Antibody Fv design against a Clostridiaceae DUF1659 protein

The site on this DUF1659 domain-containing protein from Clostridiaceae poses a mixed chemical problem. Hydrophobic side chains from helix and strand lie among charged residues and exposed backbone, so a binder has to cover greasy surface without leaving buried polar groups unpaired.

Target sequence: MAAKATKLETAMILKYKDGVDKNGKDVIKKQSFSKVKTSAADQDIFDVAKQFETLLGKTLNELVREDQNGITNA

Starting Fv: VH: QVQLVQSGAEVKKPGASVKVSCKASGYDIRYYASHWVRQAPGQGLEWMGRIGKERFFLKYAPRLQDRVTMTRDTSTSTVYMELSSLRSEDTAVYYCARVLLHERDYWGQGTTVTVSS VL: DVVMTQSPLSLPVTLGQPASISCKSSQSVENSIGPENLNWFQQRPGQSPRRLIYEVSNRDSGVPDRFSGSGSGTDFTLKISRVEAEDVGVYYCMQIAQATLTFGQGTRLEIK

Structure prediction before any mutation:
Amino acid sequence: MAAKATKLETAMILKYKDGVDKNGKDVIKKQSFSKVKTSAADQDIFDVAKQFETLLGKTLNELVREDQNGITNA
Amino acid sequence: QVQLVQSGAEVKKPGASVKVSCKASGYDIRYYASHWVRQAPGQGLEWMGRIGKERFFLKYAPRLQDRVTMTRDTSTSTVYMELSSLRSEDTAVYYCARVLLHERDYWGQGTTVTVSS
Amino acid sequence: DVVMTQSPLSLPVTLGQPASISCKSSQSVENSIGPENLNWFQQRPGQSPRRLIYEVSNRDSGVPDRFSGSGSGTDFTLKISRVEAEDVGVYYCMQIAQATLTFGQGTRLEIK
Repeated sequence: MAAKATKLETAMILKYKDGVDKNGKDVIKKQSFSKVKTSAADQDIFDVAKQFETLLGKTLNELVREDQNGITNA
Repeated sequence: QVQLVQSGAEVKKPGASVKVSCKASGYDIRYYASHWVRQAPGQGLEWMGRIGKERFFLKYAPRLQDRVTMTRDTSTSTVYMELSSLRSEDTAVYYCARVLLHERDYWGQGTTVTVSS
Repeated sequence: DVVMTQSPLSLPVTLGQPASISCKSSQSVENSIGPENLNWFQQRPGQSPRRLIYEVSNRDSGVPDRFSGSGSGTDFTLKISRVEAEDVGVYYCMQIAQATLTFGQGTRLEIK
């Protein structure tokens, strides 16, 4: 029997600058989208994130894909 | 506390232009898109466009793109919407808004623009 | 442009009874990776609009749990489980799936 990973959930996390604090450090906020299709290609996630940039009115600092996998015997 | 305060009511003749201001407090307008939405008397909401930091983030509604200009002044924390070649159908309340994907929206109080001969 | 069509346009409701508002889009508001770009707004008489629901079904902070959103693809619904006097106003759906944002025509909710 060999272990097998099955992708259960995929989320996309948008991280962006929300200003500068009193010490001159960037304030980073994030928004998480937990309903991403597990089959979504990284390029499609990137393209949608670029669309969301236009709604936010700013360029993202970071785009993160989070996958949750179940590990079982196949 | 985020607050958007708009300039006062305007009465204009057809063919003129109007420039509505929206002063933001409680946040830095450099880091957020500002949207403009209008509402003619007894009618629904019409999105007019948005402005962000860079030209890539500027978008006007196609119906208005030849007559609307949106600008901002970060030193006064103020966003502007200018509509030229005014017509009677441009009579409306004009709102500025900060609308984000998952974060709470904020709206100005509205500016009534009346176009009459 | 994506055309958003609401029904009914006028909705008289008895206090304490449920209300249901339909919104149909001329094309899918689902993006290619899943999330659906459909919001609901409330405008009380004499006030600025306020978002109630984002991404089909998520309530904004401070929105009572009697408001719920559902649907997918092109068909969406806003429900109020028990209408209260403060719910009087006009309700709009709005799509953010395209670069040009569009609202539905609005549904005017009144107490009869």

All structures here are computed, and every statement about binding is a prediction drawn from a modeled interface, not a measurement. Numbering runs sequentially along each chain. Binder residues are marked VH or VL, and unmarked residues belong to the target.

1. If H to Q at VH position 102 and N to L at VL position 37 are made together, binding is predicted to be better than in the starting design. The glutamine keeps the histidine's hydrogen bonds to target Q31 and S32 and its contact with F33, while adding packing against Q31. The leucine rests on F52, which the asparagine only grazes. Fuller packing plausibly outweighs a few lost VL contacts, though neither mutation can be credited alone. This candidate becomes the working design.

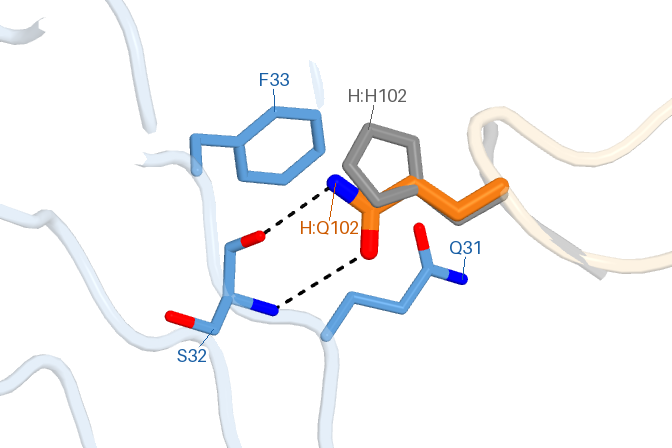
H to Q at VH position 102, with the old side chain gray, the new one orange, and target Q31, S32 and F33 blue. Throughout, dashed lines are the polar contacts of just the one model drawn; the discussion ignores those that don't recur across predictions.

2. If Q to T at VL position 98 is tested, it is expected to come out level with the working design. Both side chains only brush target Q51, so there appears to be little at stake in the exchange. The glutamine stays.

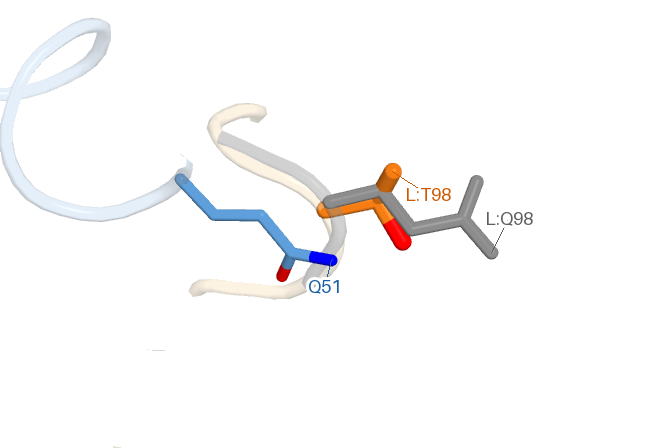
Q to T at VL position 98, beside target Q51.

3. According to the structural model, Y to M at VH position 32 leaves binding about the same. Methionine gives up the hydrogen bond to target D18 and the contact with K58, and lies against Y16 and D18. Neighboring VH Y31 gains a hydrogen bond to K17 and packing on K58, which may compensate. The mutation is not carried forward.

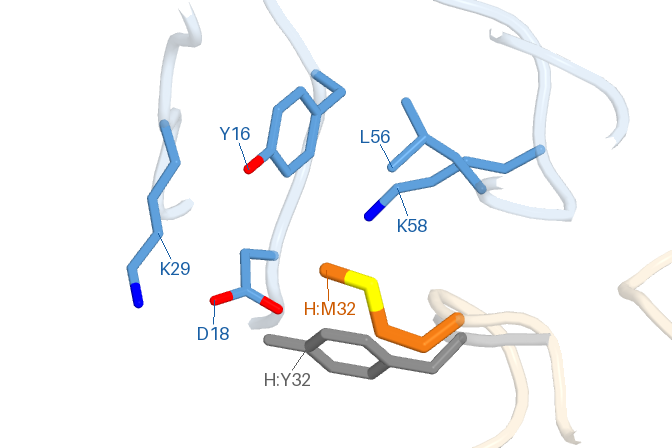
Y to M at VH position 32, with target Y16, D18 and K58.

4. With R to L at VH position 50 and I to L at VL position 33, predicted affinity drops sharply. VH L50 still touches target T54 but cannot replace the arginine's hydrogen bonds to it. VL I33 nestles among M12, V36, A40, D44, I45 and V48, whereas leucine retains only D44 and the backbone bond to K37, suggesting that this pocket is sensitive to where a side chain branches. Either mutation could account for much of the loss, and both are dropped.

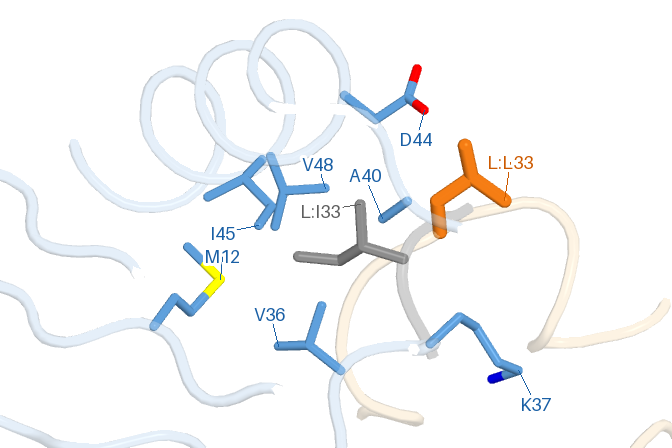
I to L at VL position 33, among target M12, V36, K37, A40, D44, I45 and V48.

5. For A to S at VH position 33, the prediction is weaker binding than the working design. Serine preserves the backbone hydrogen bond with target L56 and adds a bond to the G57 backbone, but VL I96 loses contact with L55. Burying a hydroxyl here may cost more than the new bond returns. Alanine is retained.

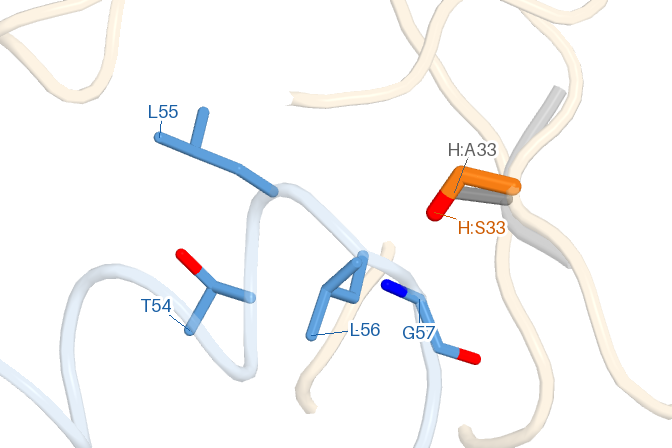
A to S at VH position 33, near target T54, L55, L56 and G57.

6. In terms of predicted binding, H to M at VH position 35 with L to Q at VH position 101 is a large step backward. Methionine loses the histidine's hydrogen bond to the target L55 backbone. Glutamine makes a backbone bond to Q31 but abandons the leucine's packing against F33, F52, L55 and L56. A polar amide probably suits that hydrophobic patch poorly, although the two effects are not separated. Neither mutation is kept.

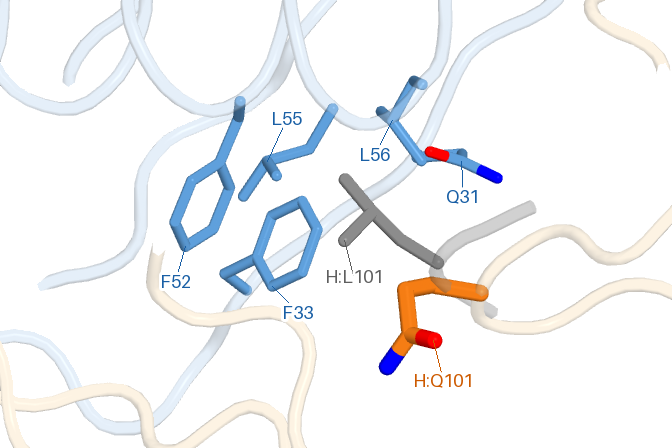
L to Q at VH position 101, with target Q31, F33, F52, L55 and L56.

7. If F to L at VH position 57 is made, binding is expected to be poorer. Leucine still meets target T54, G57 and K58 but no longer reaches E53, and VH R50 loses a hydrogen bond to T54. The broader ring seems to cover the end of this helix better, and it stays.

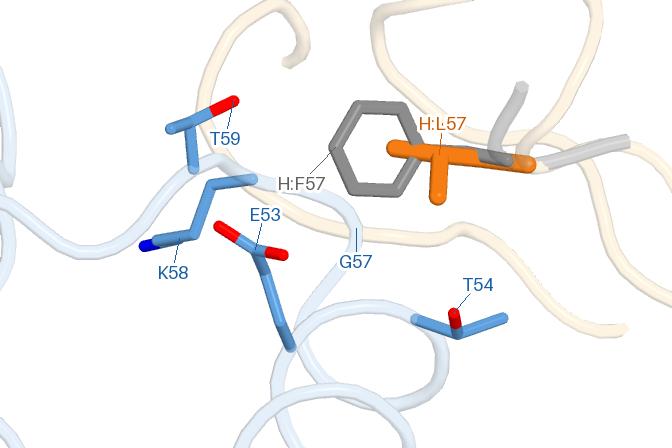
F to L at VH position 57, beside target E53, T54, G57 and K58.

8. If R to Y at VH position 50 is tested, it is predicted to fall behind the working design. Arginine hydrogen-bonds to target T54 and lies against T54 and L55, while tyrosine makes only glancing contact with either. Bulk is apparently no substitute for a long, flexible hydrogen-bond donor. Arginine remains.

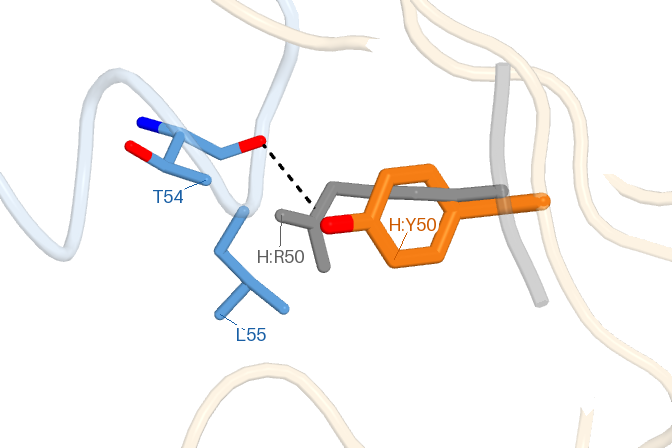
R to Y at VH position 50, with target T54 and L55.

9. According to the model, A to G at VH position 33 with L to G at VL position 37 decreases binding. VH G33 keeps the backbone bond with target L56, but VL G37 has no side chain to set against F52. That lost packing is a plausible cause, though either glycine could also loosen its loop. The working design is unchanged.

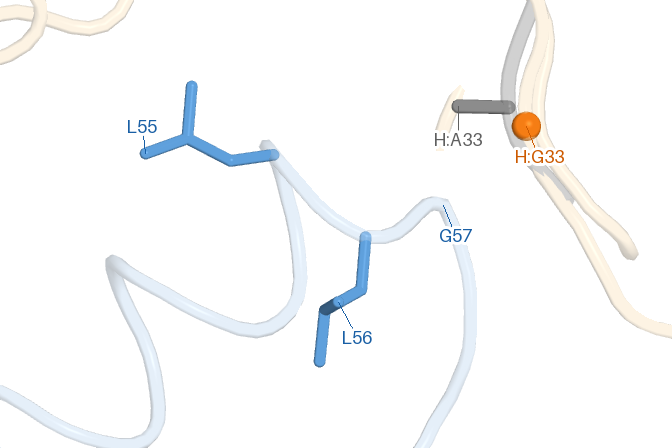
A to G at VH position 33, near target L55, L56 and G57.

10. With Q to S at VH position 102 and S to E at VL position 32, computed affinity goes down. The new serine hydrogen-bonds to target Q31 but lacks the glutamine's packing on Q31 and F33 and its bond to the target S32 backbone. VL position 32 stays at the margin of K37 and V48. The contacts point toward the shortened VH side chain, without excluding a cost from the glutamate. Both mutations are set aside.

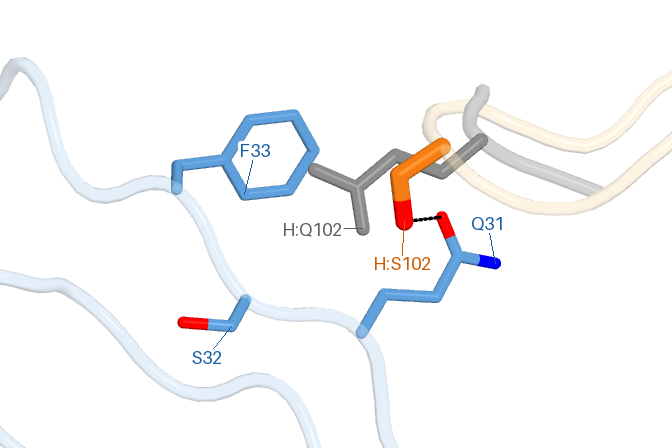
Q to S at VH position 102, beside target Q31, S32 and F33.

11. For F to R at VH position 56, the prediction is improved binding. The phenylalanine's contact with target T54 gives way to a salt bridge with E53, and VH E54 gains a hydrogen bond to T59. These polar gains appear to outweigh the nearby positive charge of target K50. This candidate becomes the working design.

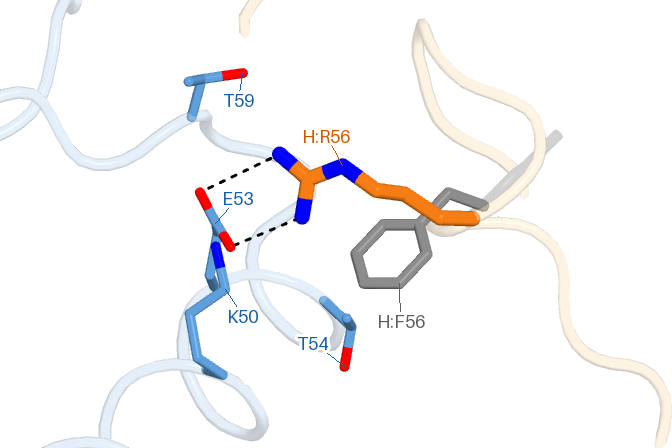
F to R at VH position 56, with target K50, E53, T54 and T59.

12. In terms of modeled binding, R to L at VH position 56 is a step backward. Leucine finds no lasting contact, so the salt bridge to target E53 disappears, along with the bonds from VH E54 to T59 and from VH H35 to L55. A new salt bridge between VH E103 and K29 does not appear to make up the difference. Arginine is kept.

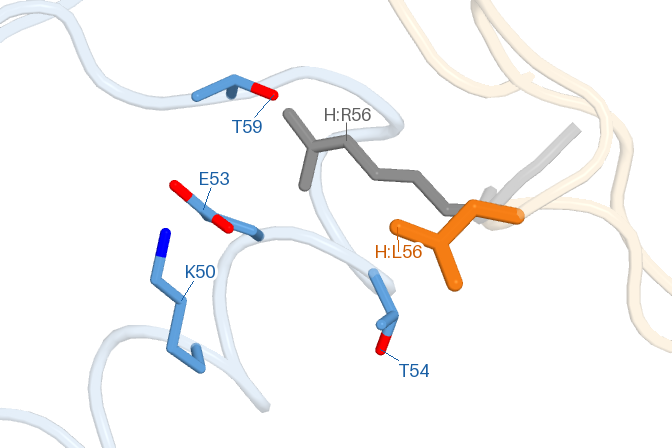
R to L at VH position 56, with target K50, E53, T54 and T59.

13. If Y to H at VH position 31 and N to F at VL position 31 are made, binding is expected to be comparable. Histidine keeps the backbone bond to target K58 but loses the tyrosine's packing along K17, D18 and G19. Phenylalanine settles against V48 and F52, which the asparagine scarcely reaches. A loss and a gain may cancel, or both may be minor. Neither mutation is adopted.

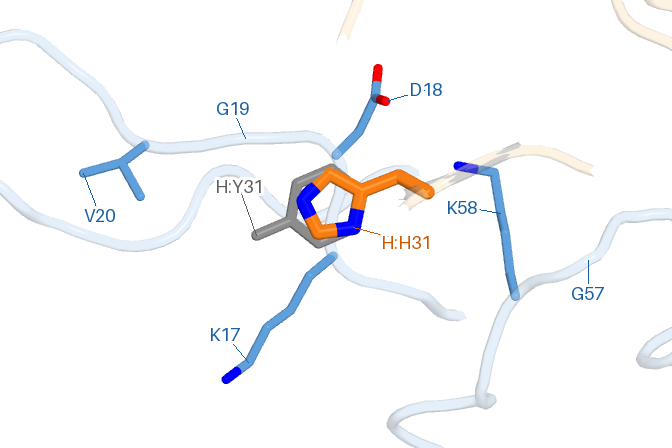
Y to H at VH position 31, near target K17, D18, G19 and K58.

14. If Q to P at VH position 102 and E to L at VL position 30 are tested, the candidate is predicted to fall far behind. Proline, which has no backbone NH, touches target Q31 but loses the hydrogen bonds to that strand. Adjacent VH L101 picks up a backbone bond to Q31 while leaving F52, L55 and L56. The VL mutation removes a salt bridge to K37. A distorted VH loop is a reasonable explanation, though it is not isolated, and both mutations are discarded.

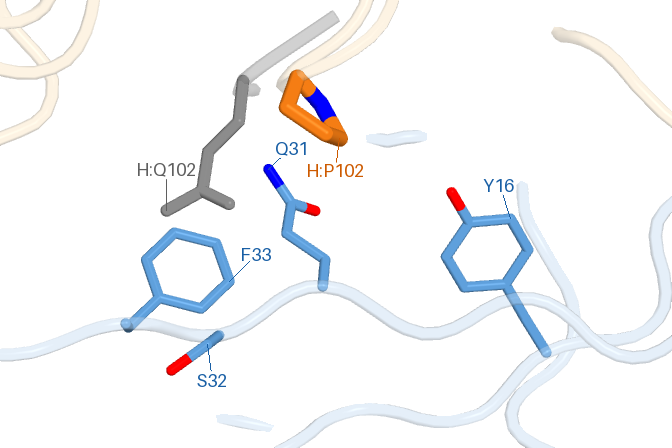
Q to P at VH position 102, with target Y16, Q31, S32 and F33.

15. According to the structural model, P to L at VL position 35 increases binding. Leucine keeps the proline's contacts with target K35 and V36 and extends to F33 and F52. The salt bridge from VL E30 to K37 is lost, which suggests that covering these aromatic rings is worth more than that charge pair. The mutation joins the working design.

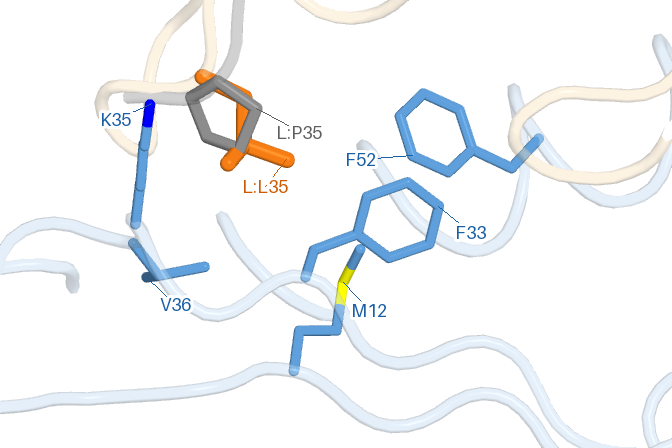
P to L at VL position 35, among target F33, K35, V36 and F52.

Candidate 15 is the best design overall, carrying VH R56, VH Q102, VL L35 and VL L37. It is predicted to bind far better than the start, and its interface is modeled with confidence.

Final Fv: VH: QVQLVQSGAEVKKPGASVKVSCKASGYDIRYYASHWVRQAPGQGLEWMGRIGKERRFLKYAPRLQDRVTMTRDTSTSTVYMELSSLRSEDTAVYYCARVLLQERDYWGQGTTVTVSS VL: DVVMTQSPLSLPVTLGQPASISCKSSQSVENSIGLELLNWFQQRPGQSPRRLIYEVSNRDSGVPDRFSGSGSGTDFTLKISRVEAEDVGVYYCMQIAQATLTFGQGTRLEIK

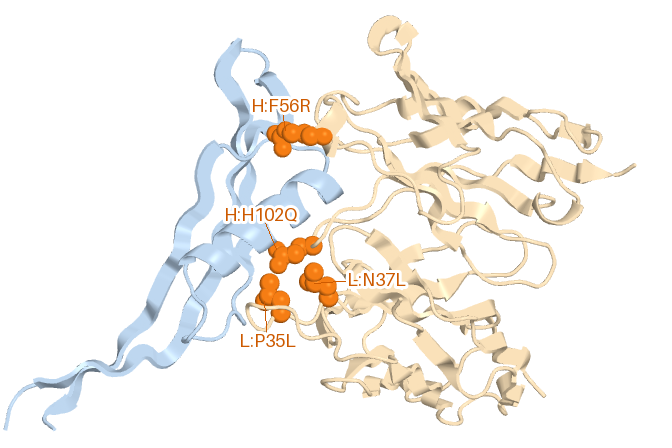
The final complex, with the target pale blue, the binder pale orange, and side chains that differ from the start as orange spheres.

The predictions favor aliphatic cover over the target's hydrophobic center at F33, F52, L55 and L56, supplied by leucines at VH 101, VL 35 and VL 37, with isoleucine at VL 33 in the neighboring pocket. Of these, only VL L35 is supported by a mutation made alone. Around the helix end, they favor arginine at VH 50 to bond with T54, arginine at VH 56 to pair with E53, an aromatic ring at VH 57 and a small nonpolar alanine at VH 33. VH H35 and VH Q102 provide partners for exposed target backbone, while VH 32 and VL 98 tolerate the substitutions tried.

The predictions argue against replacing either arginine with a hydrophobic side chain, shrinking VH 57 or adding a hydroxyl at VH 33. With less certainty, because the mutations come in pairs, they also disfavor a polar residue at VH 101, proline or serine at VH 102, leucine at VL 33 and glycine at VL 37.